A tryptophan, with its broad indole ring, was the most distinctive residue at this site, sitting on a helix amid a mix of nonpolar and charged side chains. The target was a bacterial DUF433 domain-containing protein, and the binder was a 69-residue helical minibinder. Every structure and binding effect described here was computed, and none was measured.

Target sequence: MARHSLNLPKQLKQQAETWAQQQGVSLNQFILWAISEKMERLENQLDDPRFPHVAYQRGVAGQLTPKIRDTNIRVQTIVIAHRDWKLSHAQIAEDYDLTDIQVRDAWAFYQAHRDEIDAVITEEEILEQTRA

Starting binder: MSEVERKIEAFVNRILDESGGKAKIADAVPEMSREILRLSRELGMERSEVAKELLAAYKRIYAEWKRAQ

In the starting model, binder helices 2 and 3 met the target around that tryptophan, Trp85, and around Tyr96, while lysines and arginines on the binder paired with acidic target residues. Each trial made one or two swaps in the best design so far, which I'll call the parent, and was judged against it.

Trial 1 swapped Ser33 to Leu in binder helix 2. Basically, that pushed predicted binding downward. The serine had only grazed the target's Trp85, and the leucine variant could not be placed on the target with confidence. Leucine beside an indole sounds reasonable, but a purely nonpolar side chain may have been a poor match for the polar target groups nearby.

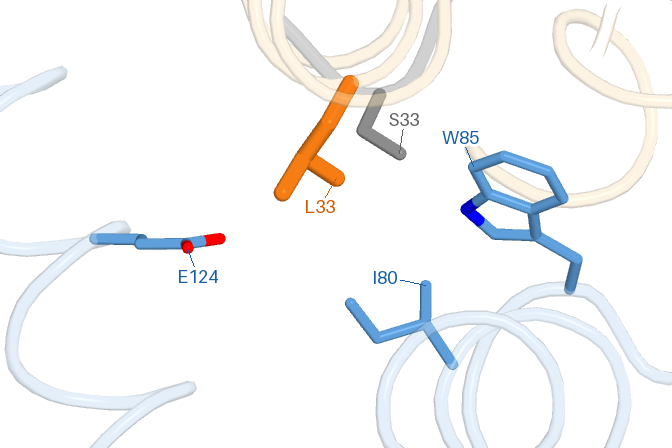
Binder Ser33 to Leu, with the old side chain in gray, the new one in orange, and target residues Ile80, Trp85 and Glu124 in blue. These views use one predicted model apiece and draw its polar contacts as dashes; the discussion ignores those that don't recur across predictions.

Trial 2 changed Ile25 to Arg, earlier in the same helix. Taken on its own, this appeared to disfavor binding in the model. Ile25 had rested against the target's Asp95 and Tyr96, whereas the arginine version had no reliable bound arrangement. Arginine might have paired with the aspartate, but my reading is that compact nonpolar packing against the tyrosine was worth more.

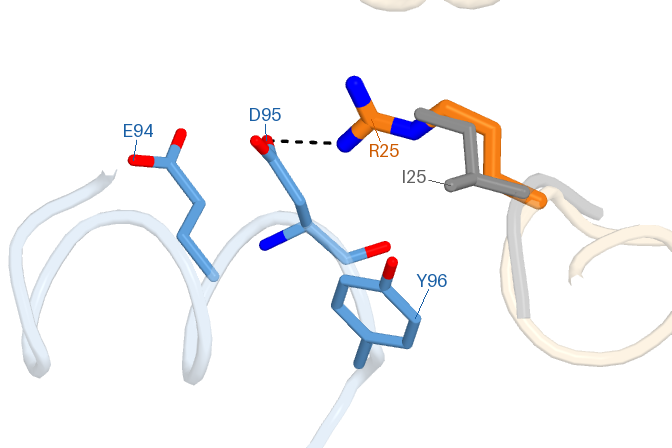
Binder Ile25 to Arg, shown with target residues Glu94, Asp95 and Tyr96.

Trial 3, Leu55 to Lys in binder helix 3, weakened predicted binding to the target. Leu55 had made a hydrophobic contact with the target's Leu87, and with lysine the complex became uncertain. Bringing a charged amine into that greasy spot probably carried a cost for stripping away its water.

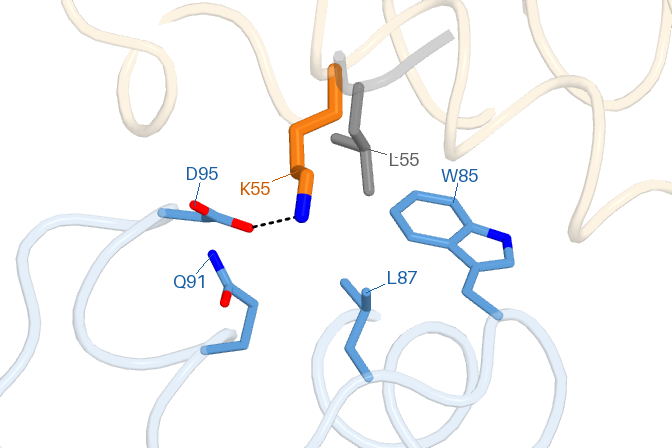
Binder Leu55 to Lys beside the target's Trp85, Leu87, Gln91 and Asp95.

Trial 4 took Val29 to Ala in helix 2, and modelled engagement of the target intensified greatly. Valine had touched both Thr77 and Tyr96 of the target, while alanine kept only Tyr96. A lost contact hardly explains a gain, but the branched valine may have been propping the helix away from its best seating. The Ala29 design became the parent.

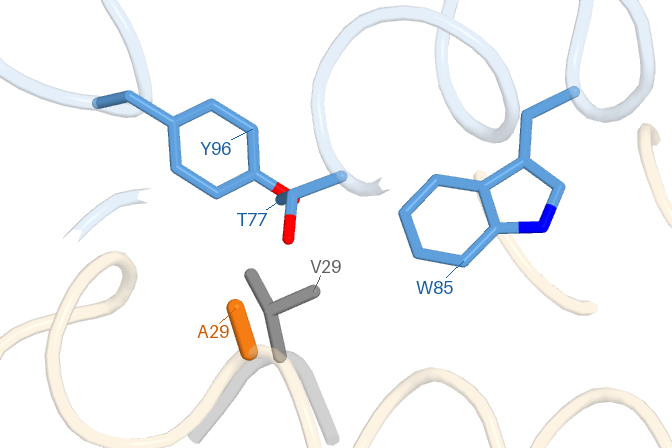
Binder Val29 to Ala, with the target's Thr77, Trp85 and Tyr96.

Trial 5 combined Ala29 to Asn with Ala51 to Leu. Of the two designs, parent and variant, the better predicted binder was the parent, by a wide margin. Ala29 had sat against the target's Tyr96, and Ala51, in helix 3, against its Trp85. No dependable complex emerged once both were enlarged. Crowding at either ring was plausible, but the paired swaps left the blame unassigned.

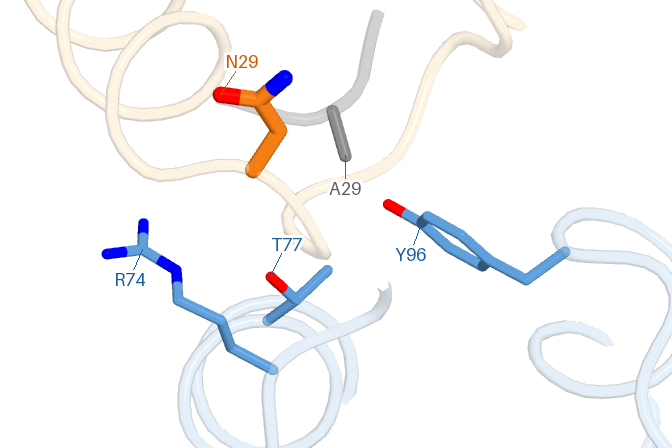
Binder Ala29 to Asn, with the variant laid onto the parent's pose near target residues Arg74, Thr77 and Tyr96.

When trial 6 swapped Leu55 to Asn in this binder, computed binding went down sharply. The leucine had leaned on the target's Leu87, and the asparagine variant found no convincing position. Asparagine is roughly leucine's shape but ends in a polar amide, which suggested that shape alone was not enough here.

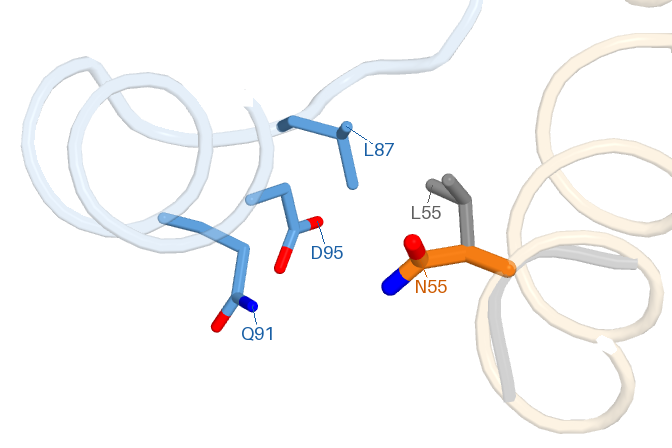
Binder Leu55 to Asn, superimposed on the parent's pose, with target residues Leu87, Gln91 and Asp95.

Trial 7 was Ser48 to Ala in helix 3, which basically moved predicted binding nowhere. Both side chains lay against the target's Trp85 and Lys86, so the serine hydroxyl seemed to add little that another small residue could not supply. The parent kept Ser48.

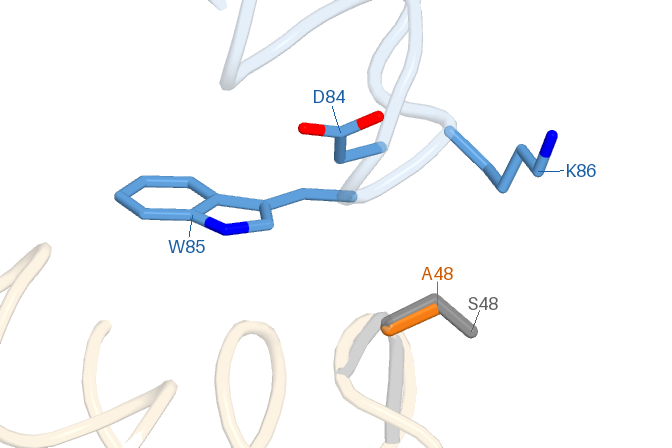
Binder Ser48 to Ala next to the target's Asp84, Trp85 and Lys86.

Trial 8 changed Arg41 to Asn, late in helix 2. By itself, the swap appeared to disfavor modelled binding strongly. In the parent, Arg41 had reached the target's Gln129, but the variant's placement was unresolved. Asparagine may have been too short to span the gap, and it also removed a positive charge near an acidic stretch of the target.

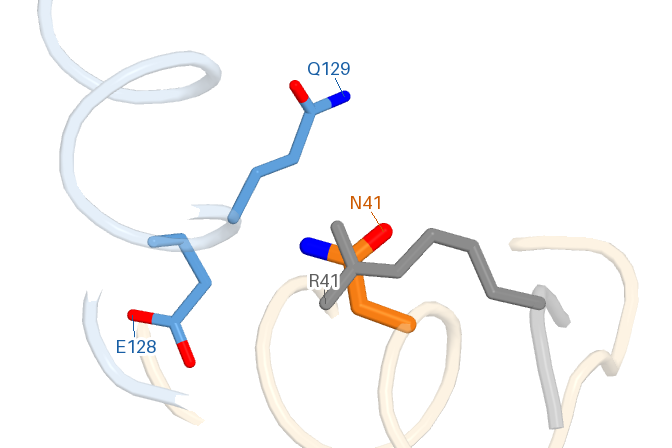
Binder Arg41 to Asn, with target residues Glu128 and Gln129.

Trial 9, Arg34 to His in binder helix 2, greatly weakened predicted binding. Arginine had lain along the target's Glu128, despite the like charge of the target's Arg131 close by. Histidine only brushed those two, and the binder's Met32 also lost contact with the target's Trp85. Any relief from repulsion was apparently outweighed by giving up a long, positive side chain beside the glutamate.

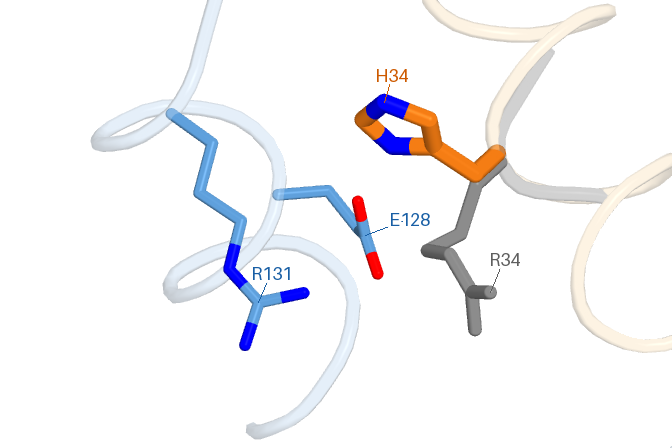
Binder Arg34 to His alongside the target's Glu128 and Arg131.

Trial 10 swapped Arg47 to Tyr in helix 3, and computed engagement of the target waned steeply. In this parent, Arg47 had pressed against the target's Asp84 and formed salt bridges with both Asp84 and Glu125. The tyrosine variant gave no trustworthy complex, most likely because a neutral ring could not replace a cation serving those carboxylates.

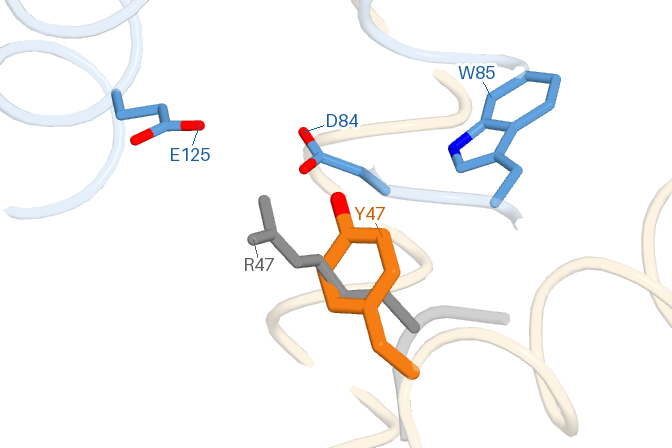
Binder Arg47 to Tyr, drawn with target residues Asp84, Trp85 and Glu125.

Trial 11 changed Leu55 to Tyr. Between the parent and this variant, the prediction heavily favored the parent. Leucine had nestled against the target's Leu87, while with tyrosine the model could not settle on a binding mode. Tyrosine offers plenty of nonpolar surface, so its length, flat shape or hydroxyl may have been the trouble.

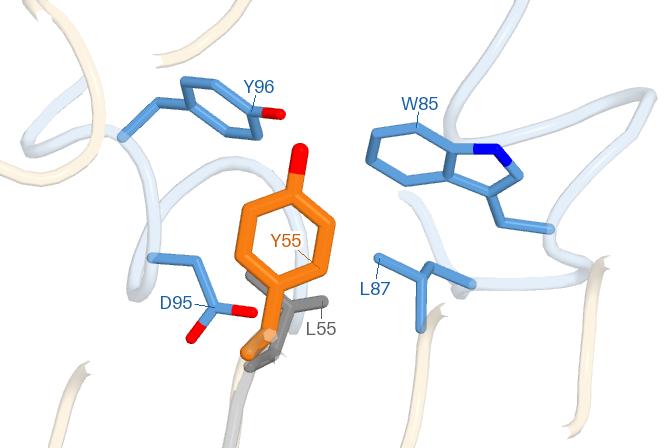
Binder Leu55 to Tyr, overlaid on the parent's pose, with the target's Trp85, Leu87, Asp95 and Tyr96.

With Arg47 to Gly in trial 12, expected binding went down a long way. Glycine left nothing to pair with the target's Asp84 and Glu125, and the variant's docking was uncertain. It may also have loosened helix 3. Still, a bulky replacement and a tiny one had both fared badly, which pointed to the missing charge as the common cause.

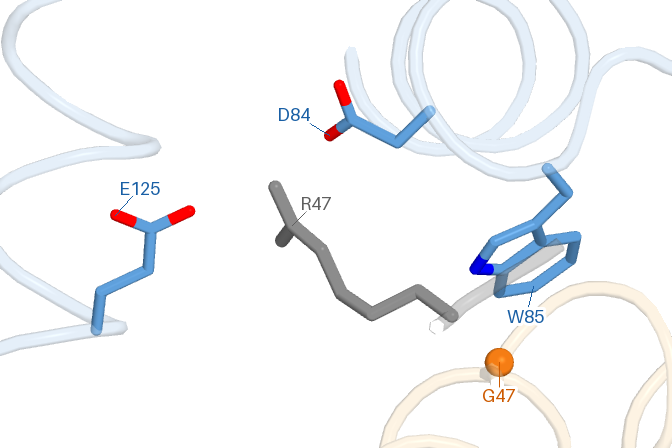
Binder Arg47 to Gly near the target's Asp84, Trp85 and Glu125.

Trial 13 was Ala29 to Phe. In short, it drove predicted binding far downward. Where alanine had touched just Tyr96 on the target, phenylalanine reached Thr77, Ile80 and Trp85 as well, so more contact did not mean a better fit. Since alanine had also beaten valine, I would infer that the two surfaces needed to approach closely here and that bulk got in the way.

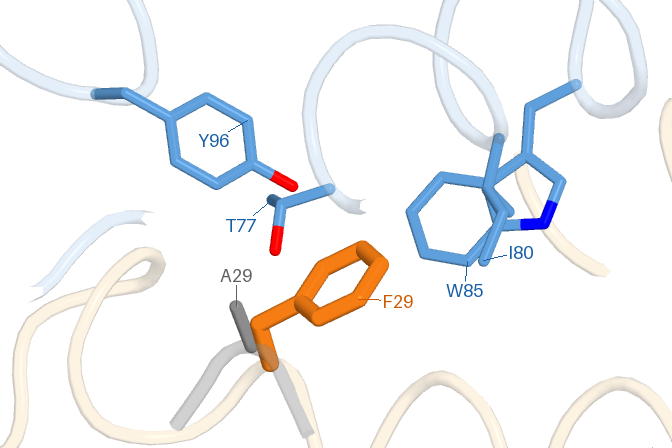
Binder Ala29 to Phe among target residues Thr77, Ile80, Trp85 and Tyr96.

Trial 14 swapped Ile36 to Val in helix 2. Taken alone, it appeared to favor binding in the model. Valine, one carbon smaller, kept isoleucine's contact with the target's Trp85. Elsewhere, the binder's Leu55 gained contact with that ring, while its Ala29 and Arg34 stopped packing against the target's Tyr96 and Glu128, respectively. The trim may have let the helices settle differently around the indole. Val36 was carried forward with Ala29.

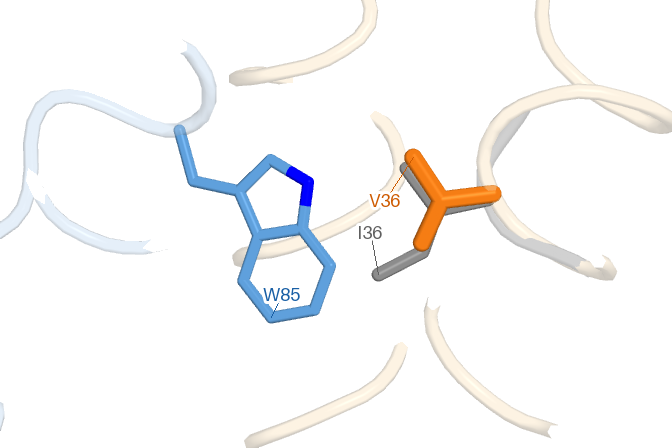
Binder Ile36 to Val beside the target's Trp85.

Trial 15, Ala51 to Ser in binder helix 3, severely weakened computed binding. The alanine methyl had sat against the target's Trp85, and the serine variant lacked a well-defined bound position. Serine and alanine had been interchangeable at binder position 48, but here the hydroxyl may have been buried against the ring without a hydrogen-bond partner.

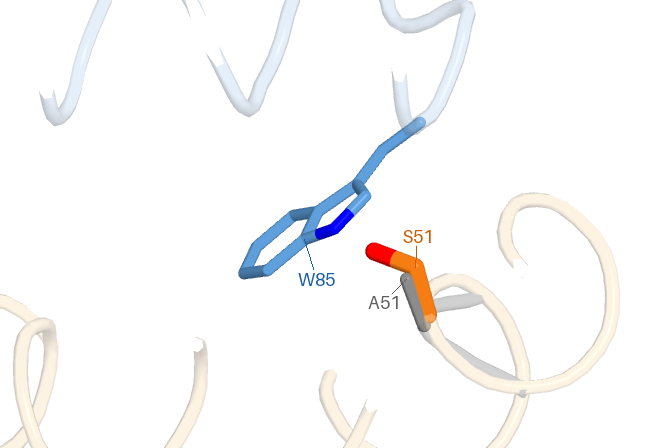
Binder Ala51 to Ser, with the variant placed on the parent's pose next to the target's Trp85.

Trial 16 took Ala26 to Asp in helix 2, and predicted engagement fell away sharply. Alanine had been tucked against the target's Ile73, a loop residue, and the model offered no firm placement for the variant. A carboxylate would be costly to bury against an isoleucine, which seemed the likeliest explanation.

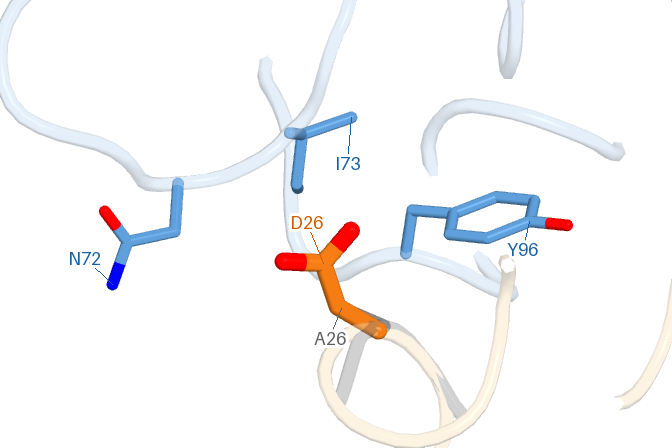
Binder Ala26 to Asp, laid onto the parent's pose, with target residues Asn72, Ile73 and Tyr96.

Trial 17 changed Leu37 to Pro in helix 2. Of the two, the better modelled binder was the parent. Leucine had lain against the target's Glu125 and Glu128, whereas proline made no lasting contact. The binder's Ala26 picked up the target's Tyr96, but its Leu55 slipped off the target's Trp85. Proline lacks a backbone amide hydrogen, so a distorted helix may have compounded the lost packing.

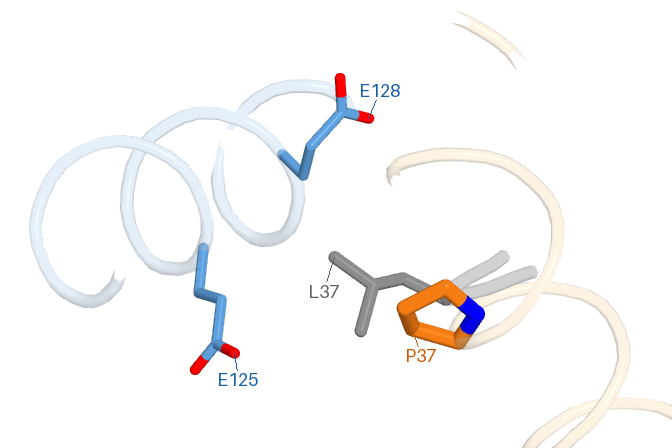
Binder Leu37 to Pro, with the target's Glu125 and Glu128.

When trial 18 made Leu55 to Tyr in the parent that now carried Val36, predicted binding went down steeply. Leucine had touched the target's Trp85 and Leu87, while tyrosine touched Leu87 and Asp95. Binder residues Ala26 and Arg34 gained contact with the target's Tyr96 and Glu128, but binder residues Met32, Ser48 and Lys52 lost their respective contacts with its Trp85, Lys86 and Leu87. The larger ring seemed to disturb the fit along that whole segment.

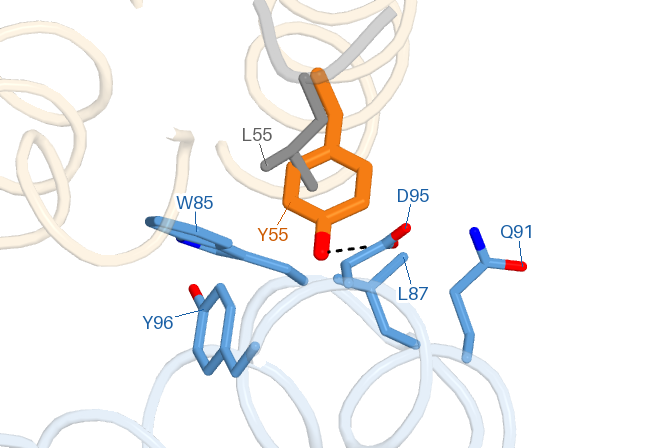
Binder Leu55 to Tyr, shown with target residues Trp85, Leu87, Gln91, Asp95 and Tyr96.

Trial 19 paired Met32 to Ile with Ser33 to Glu in helix 2. Basically, the pair pushed predicted binding upward, and both swaps were kept. Ile32 lay against the target's Trp85, as methionine had. Where serine had only skimmed the target's Ile80 and Trp85, Glu33 packed against both and against Thr77, hydrogen-bonded to Thr77 and formed a salt bridge with Arg74. This came despite the like charge of the target's Glu124 nearby, and despite binder Leu55 losing touch with the target's Leu87. Glutamate's nonpolar stem and charged tip may have suited this mixed surface as leucine had not, but neither swap was tested alone, so the credit belonged to the pair.

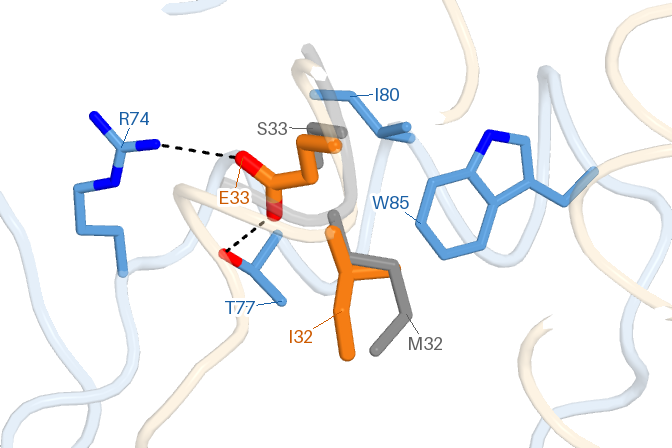
Binder Ser33 to Glu and Met32 to Ile, with target residues Arg74, Thr77, Ile80 and Trp85.

That variant was the best design overall and was predicted to bind far better than the start. It carried Val29 to Ala, Met32 to Ile, Ser33 to Glu and Ile36 to Val, and its interface was modelled with confidence.

Final binder: MSEVERKIEAFVNRILDESGGKAKIADAAPEIEREVLRLSRELGMERSEVAKELLAAYKRIYAEWKRAQ

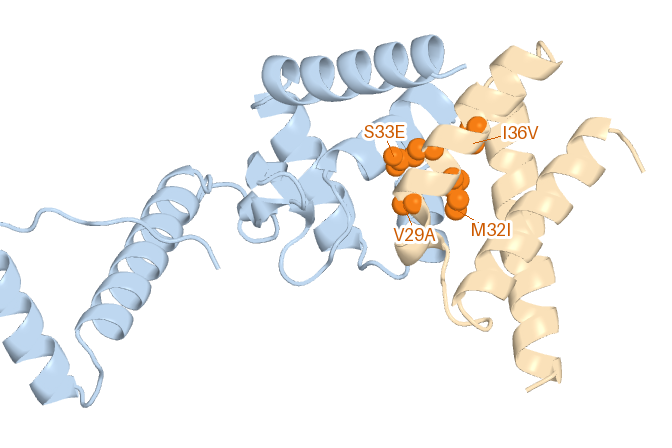
The whole final complex, with the target in pale blue, the binder in pale orange and the side chains that differ from the start as orange spheres.

What the predictions favored was, above all, a close fit around the target's Trp85. The binder supplied it with aliphatic Ile32, Val36 and Leu55, the methyl of Ala51, the stem of Glu33, and a small residue at position 48, where serine or alanine served. Alongside, binder Ile25 and Ala26 covered the target's Tyr96 and Ile73 patch, position 29 did best as alanine, and Leu37 lay against the target's Glu125 and Glu128.

Around that core, the favored design matched charges, with binder Lys24, Arg47 and Lys59 facing the target's Asp97, Glu125 and Asp95, and binder Glu33 facing its Arg74. The two lysines were never varied, while Arg34 and Arg41 looked worth keeping even without steady contacts in the final model. The predictions disfavored polar or charged groups at binder positions 25, 26, 51 and 55, aromatic rings at 29 and 55, leucine at 33, proline at 37, and losing the arginines that faced the target's acidic side.